# Fitting a nanobody to a bacterial helix-turn-helix protein

A single phenylalanine is the only aromatic residue in this binding site, where leucines and isoleucines mingle with polar and charged side chains across helices and loops. The target is a bacterial HTH cro/C1-type domain-containing protein, possibly just one domain of it, and the binder is a nanobody.

Target sequence: MNTLRQIIGNNIRNKRKILNIKQDELALLAEIDRSYMGRIERGEVNLTVDKLFQISLILKCEAAELLPNHEQLT

Starting nanobody: QVQLQESGGGLVQPGGSLRLSCAASGRILSIFLSSWFRQAPGKEREFVATAVESGGSTFYADSVQGRFTVSRDNAKNTVYLQMNSLKPEDTAVYYCAILLEDSSGIVNLYWGQGTQVTVSS

All structures and binding effects here come from computer predictions, and none is measured. Residues are numbered sequentially along each chain, not by an antibody scheme. Every replacement is in the binder, whose variable loops are CDR1, CDR2 and CDR3.

## 1. S57→W

What does a tryptophan do in place of this CDR2 serine? S57→W is predicted to improve binding. The serine only grazes target L57, whereas the tryptophan rests against both target F53 and L57. Its broad ring probably covers hydrophobic surface that the small, polar serine leaves exposed. This variant becomes the best design so far.

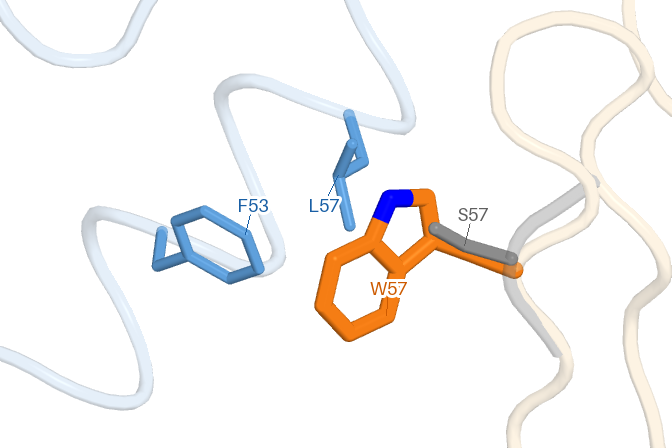
S57→W beside target F53 and L57, with the old side chain in gray, the new one in orange and target residues in blue. Only one of the repeated predictions is pictured each time, with dashes for its possible hydrogen bonds; the text goes by what most predictions agree on, which may be fewer bonds.

## 2. F32→P and S35→R

How does CDR1 take a proline and an arginine? With F32→P and S35→R, predicted affinity falls sharply. Binder F32 lies against target K60 and S35 skims target L29, but the variant has no reliable docked position. Proline removes an aromatic ring and constrains the backbone, while arginine brings bulk and charge near a leucine. Either could be responsible, and neither is kept.

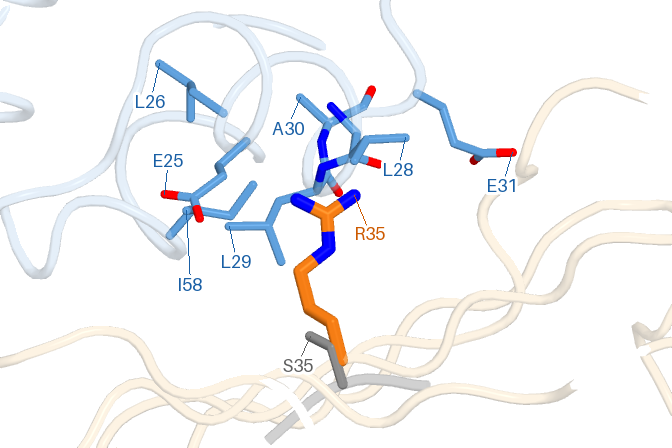
S35→R near target E25, L28 and L29, with the variant laid onto the earlier pose.

## 3. L33→G, V52→F and F59→L

What if bulk is redistributed between CDR1 and CDR2? Together, L33→G, V52→F and F59→L are predicted to stabilize the complex. Binder position 33 gives up packing on target I58 and only brushes target L29. Where binder V52 hardly reaches target L57, F52 spreads across target Q54, L57 and I58. Binder position 59 moves from target L57 to Q54.

The pose shifts as well. The backbone of binder I31 gains a hydrogen bond to target K60, and binder F32 reaches target L19 and I21. Binder F37 loses target L29, while binder V107 loses target L19 and its backbone hydrogen bond to target N20. The smaller residues may make room for the new ring, but no replacement can take sole credit. All three are carried forward.

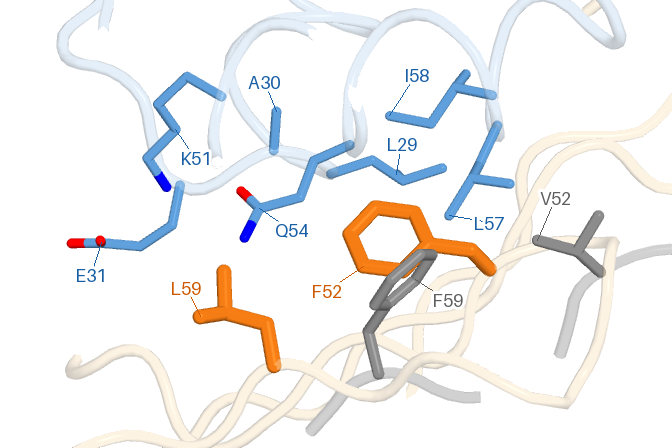
V52→F and F59→L beside target Q54, L57 and I58.

## 4. F32→H, S54→T and L99→M

What follows from a modest change in each loop? F32→H, S54→T and L99→M are expected to reduce affinity greatly, and no convincing pose emerges. In the best design so far, binder F32 covers target L19, I21 and K60, binder S54 grazes target L57, and binder L99 packs against target I21, E25 and L29. Polar histidine or flexible methionine may fit these largely hydrophobic patches less well, though the effects cannot be separated.

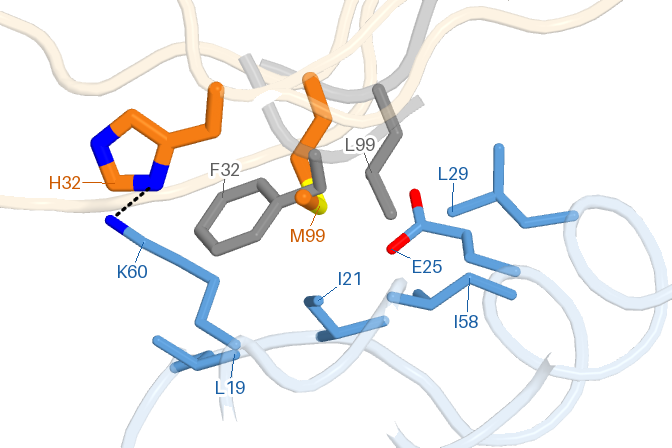
L99→M and F32→H near target L19, I21, L29 and K60.

## 5. S30→R, W57→R and S103→T

How do two arginines and a CDR3 threonine fare? S30→R, W57→R and S103→T are predicted to impair binding severely, leaving the docking uncertain. Binder S30 has only a glancing contact with target K60, and binder S103 has no steady partner. Losing the tryptophan over target F53 and L57 is a plausible cause, although an arginine near the lysine could also be repelled.

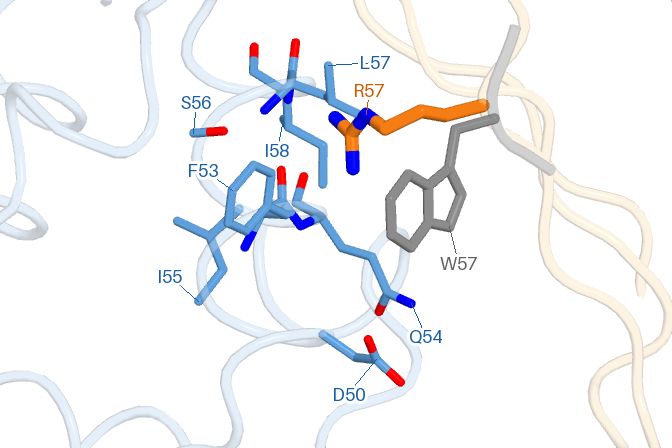
W57→R near target F53 and L57, with the variant laid onto the earlier pose.

## 6. T50→A

What happens when a CDR2 threonine is trimmed? With T50→A, predicted affinity falls. Binder T50 both packs against target L29 and hydrogen-bonds to its backbone. Alanine lacks the hydroxyl and one methyl group, and the binder adopts a different pose in which A50 merely brushes target I18 and L19. This suggests that the threonine helps hold the binder in register, and it stays.

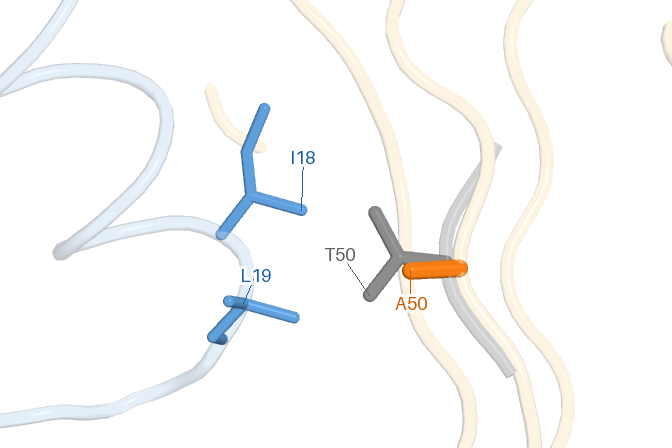
T50→A near target I18 and L19, with the old binder laid onto the new pose.

## 7. I31→P, F52→Y and L99→P

What comes of two prolines and a CDR2 tyrosine? I31→P, F52→Y and L99→P are predicted to destabilize the complex greatly, and the binder finds no dependable placement. Proline lacks a backbone NH and could disrupt the hydrogen bond from binder I31 to target K60. The other replacements disturb binder L99, on target I21, E25 and L29, and binder F52, on target Q54, L57 and I58. Any of them could contribute.

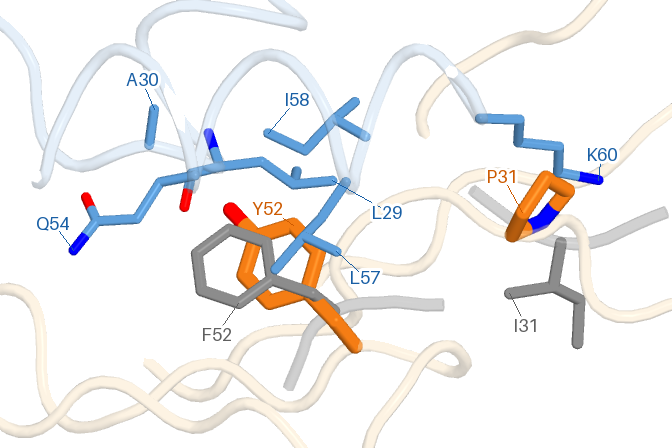
F52→Y and I31→P near target Q54, L57, I58 and K60, with the variant laid onto the earlier pose.

## 8. F32→Y and V107→I

What do a hydroxyl in CDR1 and an extra carbon in CDR3 bring? F32→Y and V107→I are predicted to boost binding substantially. Binder Y32 keeps the phenylalanine's contacts with target L19, I21 and K60. Binder position 107 trades target N20 for L19 while holding on to I21, and binder L59 gains target A30.

Isoleucine plausibly fits better between two hydrophobic residues, but these small contact changes do not fully explain so large a gain or show which replacement supplies it. Both join the best design so far.

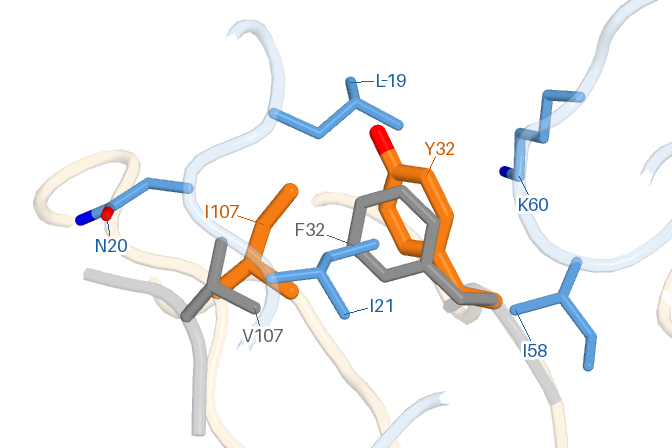
F32→Y and V107→I beside target L19, N20, I21 and K60.

## 9. S30→Y, I31→D and T50→V

How does the binder respond when polar and nonpolar residues change roles? Predicted affinity falls steeply with S30→Y, I31→D and T50→V, and no pose is trustworthy. Valine resembles threonine in shape but cannot form its side-chain hydrogen bond to the backbone of target L29. That fits the alanine result, although the added bulk and charge in CDR1, near target K60, may matter too.

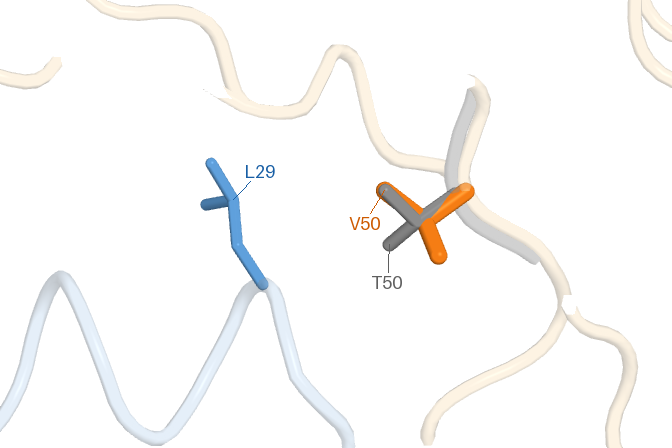
T50→V near target L29, with the variant laid onto the earlier pose.

## 10. F52→Y and L59→F

What do two aromatic replacements do in CDR2? F52→Y and L59→F are predicted to diminish binding greatly. Binder Y52 retains its packing and adds hydrogen bonds to target Q54 and the backbone of target L29. Binder F59 keeps target Q54 but loses A30, while binder S54 and L109 gain target L57 and L28, respectively.

Binder T50, however, loses both its packing and its hydrogen bond at target L29. The tyrosine may compete for that backbone, or the larger F59 may displace the loop. New hydrogen bonds need not help when established ones are lost.

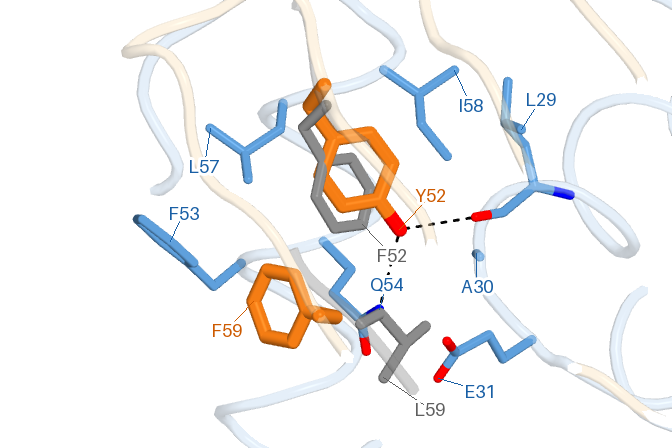
F52→Y and L59→F beside target L29, A30, Q54 and L57.

## 11. S30→A, S54→D and L109→Y

What if two serines and a CDR3 leucine change together? S30→A, S54→D and L109→Y are expected to reduce affinity sharply, with no credible docking. The serines only skim target K60 and L57, respectively, whereas binder L109 packs on target E25 and hydrogen-bonds to it through the binder backbone. Tyrosine might crowd that arrangement, or aspartate might sit poorly beside the target leucine.

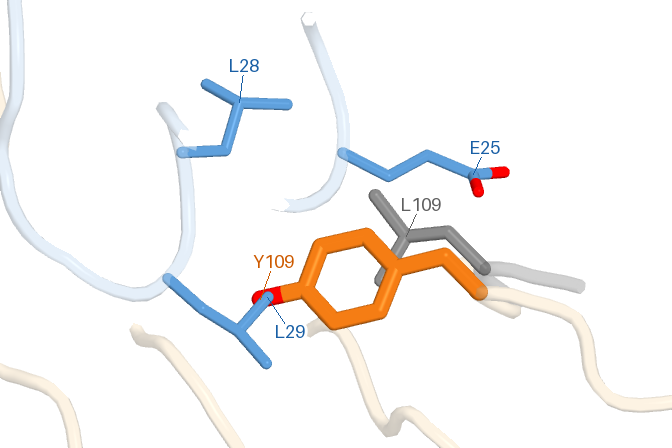
L109→Y near target E25, L28 and L29, with the variant laid onto the earlier pose.

## 12. W57→R and L59→F

How does CDR2 handle an arginine paired with a phenylalanine? W57→R and L59→F are predicted to impair binding heavily, and the pose is unresolved. Arginine replaces the ring covering target F53 and L57, while phenylalanine enlarges the side chain against target A30 and Q54. Each also appears in an earlier unfavorable variant, but never alone, so the blame cannot be divided.

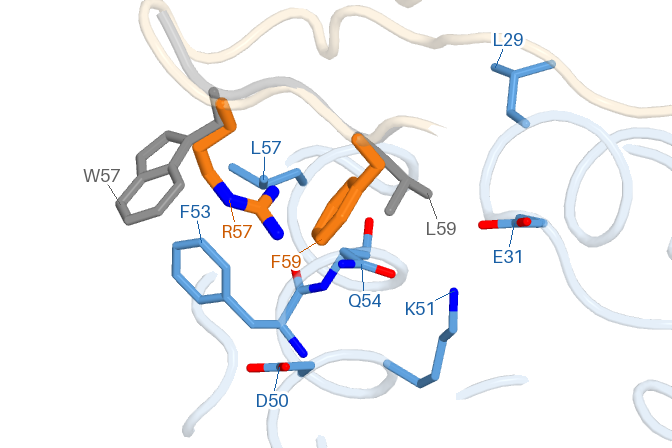
L59→F and W57→R near target F53, Q54 and L57, with the variant laid onto the earlier pose.

## 13. Y32→P, S54→R and L109→P

What is the effect of prolines in CDR1 and CDR3 with an arginine in CDR2? Y32→P, S54→R and L109→P are predicted to destabilize the complex severely. No reliable arrangement remains to inspect. The prolines remove the ring on target L19, I21 and K60 and may break the backbone hydrogen bond to target E25. The arginine adds a charge where serine grazes target L57.

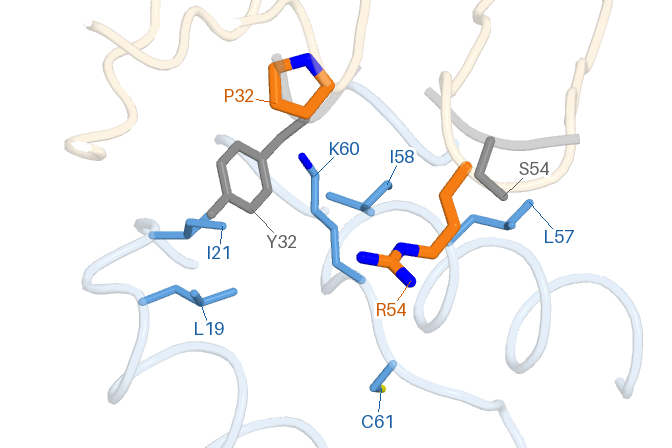
Y32→P and S54→R near target L19, I21, L57 and K60, with the variant laid onto the earlier pose.

## 14. I31→E, G33→V and S35→W

What do added charge and bulk do to CDR1? With I31→E, G33→V and S35→W, predicted affinity drops a long way and the binder's placement is doubtful. Binder G33 and S35 both lightly touch target L29, so larger residues may lack room. Glutamate could in principle pair with target K60, which the backbone of binder I31 already engages, but no benefit shows in this combination.

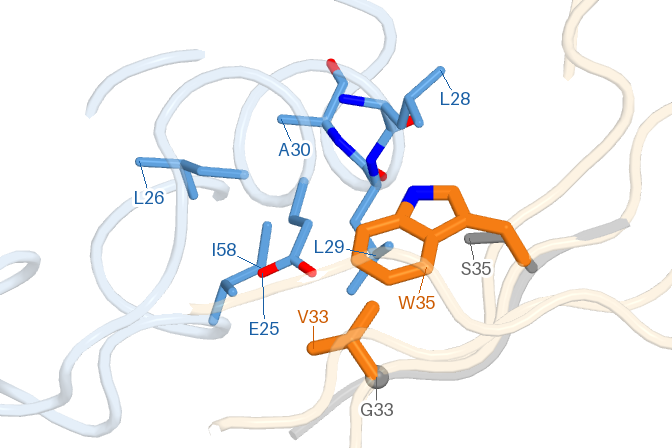
S35→W and G33→V near target L28, L29 and I58, with the variant laid onto the earlier pose.

## 15. L59→P

What does a lone proline do in CDR2? L59→P is predicted to diminish binding drastically, leaving no convincing pose. Binder L59 fits against target A30 and Q54. Proline shortens that reach and restricts the backbone, so the cost could come from lost packing, a distorted CDR2, or both.

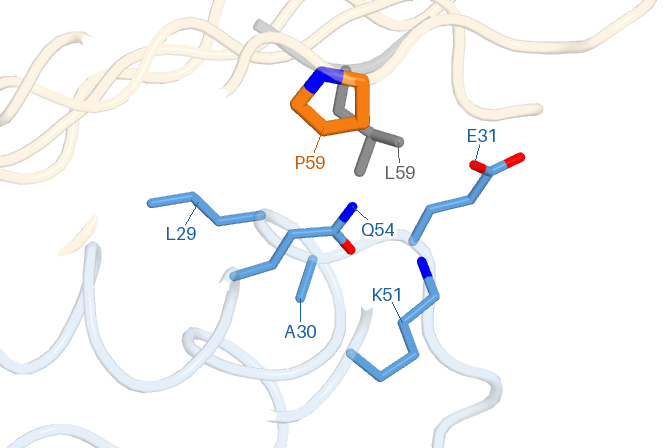
L59→P near target A30 and Q54, with the variant laid onto the earlier pose.

## 16. L59→Q and L99→M

How do glutamine and methionine compare with two leucines? L59→Q and L99→M are expected to reduce affinity greatly, and docking is again uncertain. Glutamine puts a polar amide against target A30 and Q54, while methionine changes the shape presented to target I21, E25 and L29. Compact, branched leucine may suit both spots better, though neither replacement is tested alone.

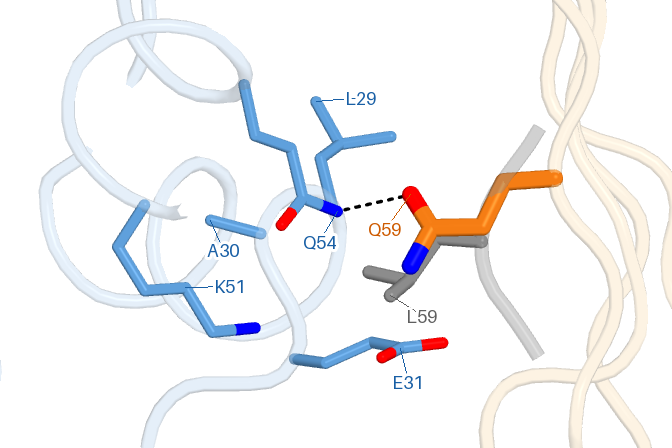
L59→Q near target A30, E31 and Q54.

## 17. G33→S and S54→V

What follows from slight enlargements in CDR1 and CDR2? G33→S and S54→V are predicted to impair binding greatly. Binder S33, like the glycine, just brushes target L29, and binder V54 turns a glancing contact into packing on target L57 and K60. Yet binder I31 loses its backbone hydrogen bond to target K60, and binder T50 loses its hydrogen bond and packing at target L29. The added bulk may nudge the loops away from these anchors.

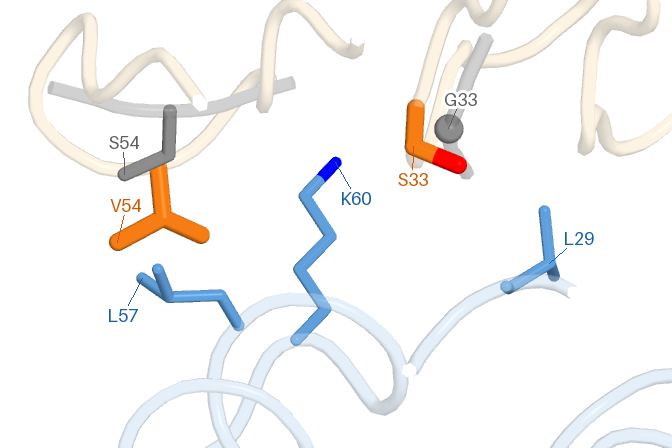
S54→V and G33→S beside target L29, L57 and K60.

## What this target wants

The best design overall is variant 8, carrying F32→Y, L33→G, V52→F, S57→W, F59→L and V107→I. Its modelled interface is confident, and its predicted affinity is far above that of the start.

Final nanobody: QVQLQESGGGLVQPGGSLRLSCAASGRILSIYGSSWFRQAPGKEREFVATAFESGGWTLYADSVQGRFTVSRDNAKNTVYLQMNSLKPEDTAVYYCAILLEDSSGIINLYWGQGTQVTVSS

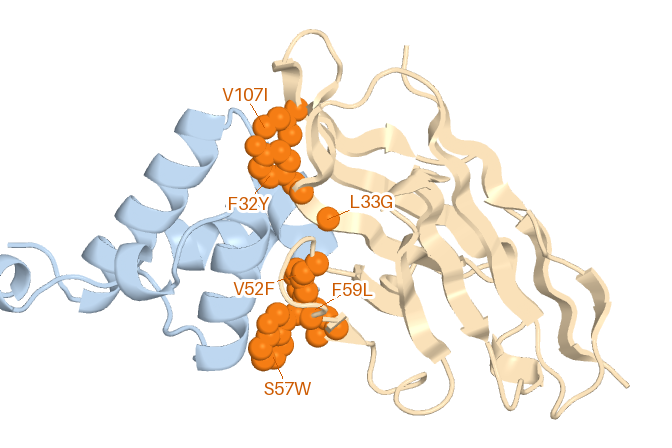
The whole final complex, with the target in pale blue, the binder in pale orange and side chains that differ from the start as orange spheres.

The predictions favor hydrophobic cover over the target helix bearing F53, Q54, L57 and I58, supplied by binder W57 and F52, with a leucine at binder position 59 against target A30 and Q54. Around target L19 and I21, they favor the aromatic binder Y32 alongside branched I107 and L99. Framework residues F37 and F47 of the binder add packing on target L28 and E31.

They also favor keeping the polar anchors: the small, hydroxyl-bearing binder T50 at the backbone of target L29, and the backbones of binder I31 and L109 at target K60 and E25.

The clearest things to avoid, each tested alone, are alanine at binder position 50 and proline at 59. Evidence from combined replacements also argues against other interface prolines, charges beside hydrophobic patches, tyrosine at binder position 52, and extra bulk at binder positions 33, 35 and 54. Added contacts are not favored when they come at the expense of the hold on target L29.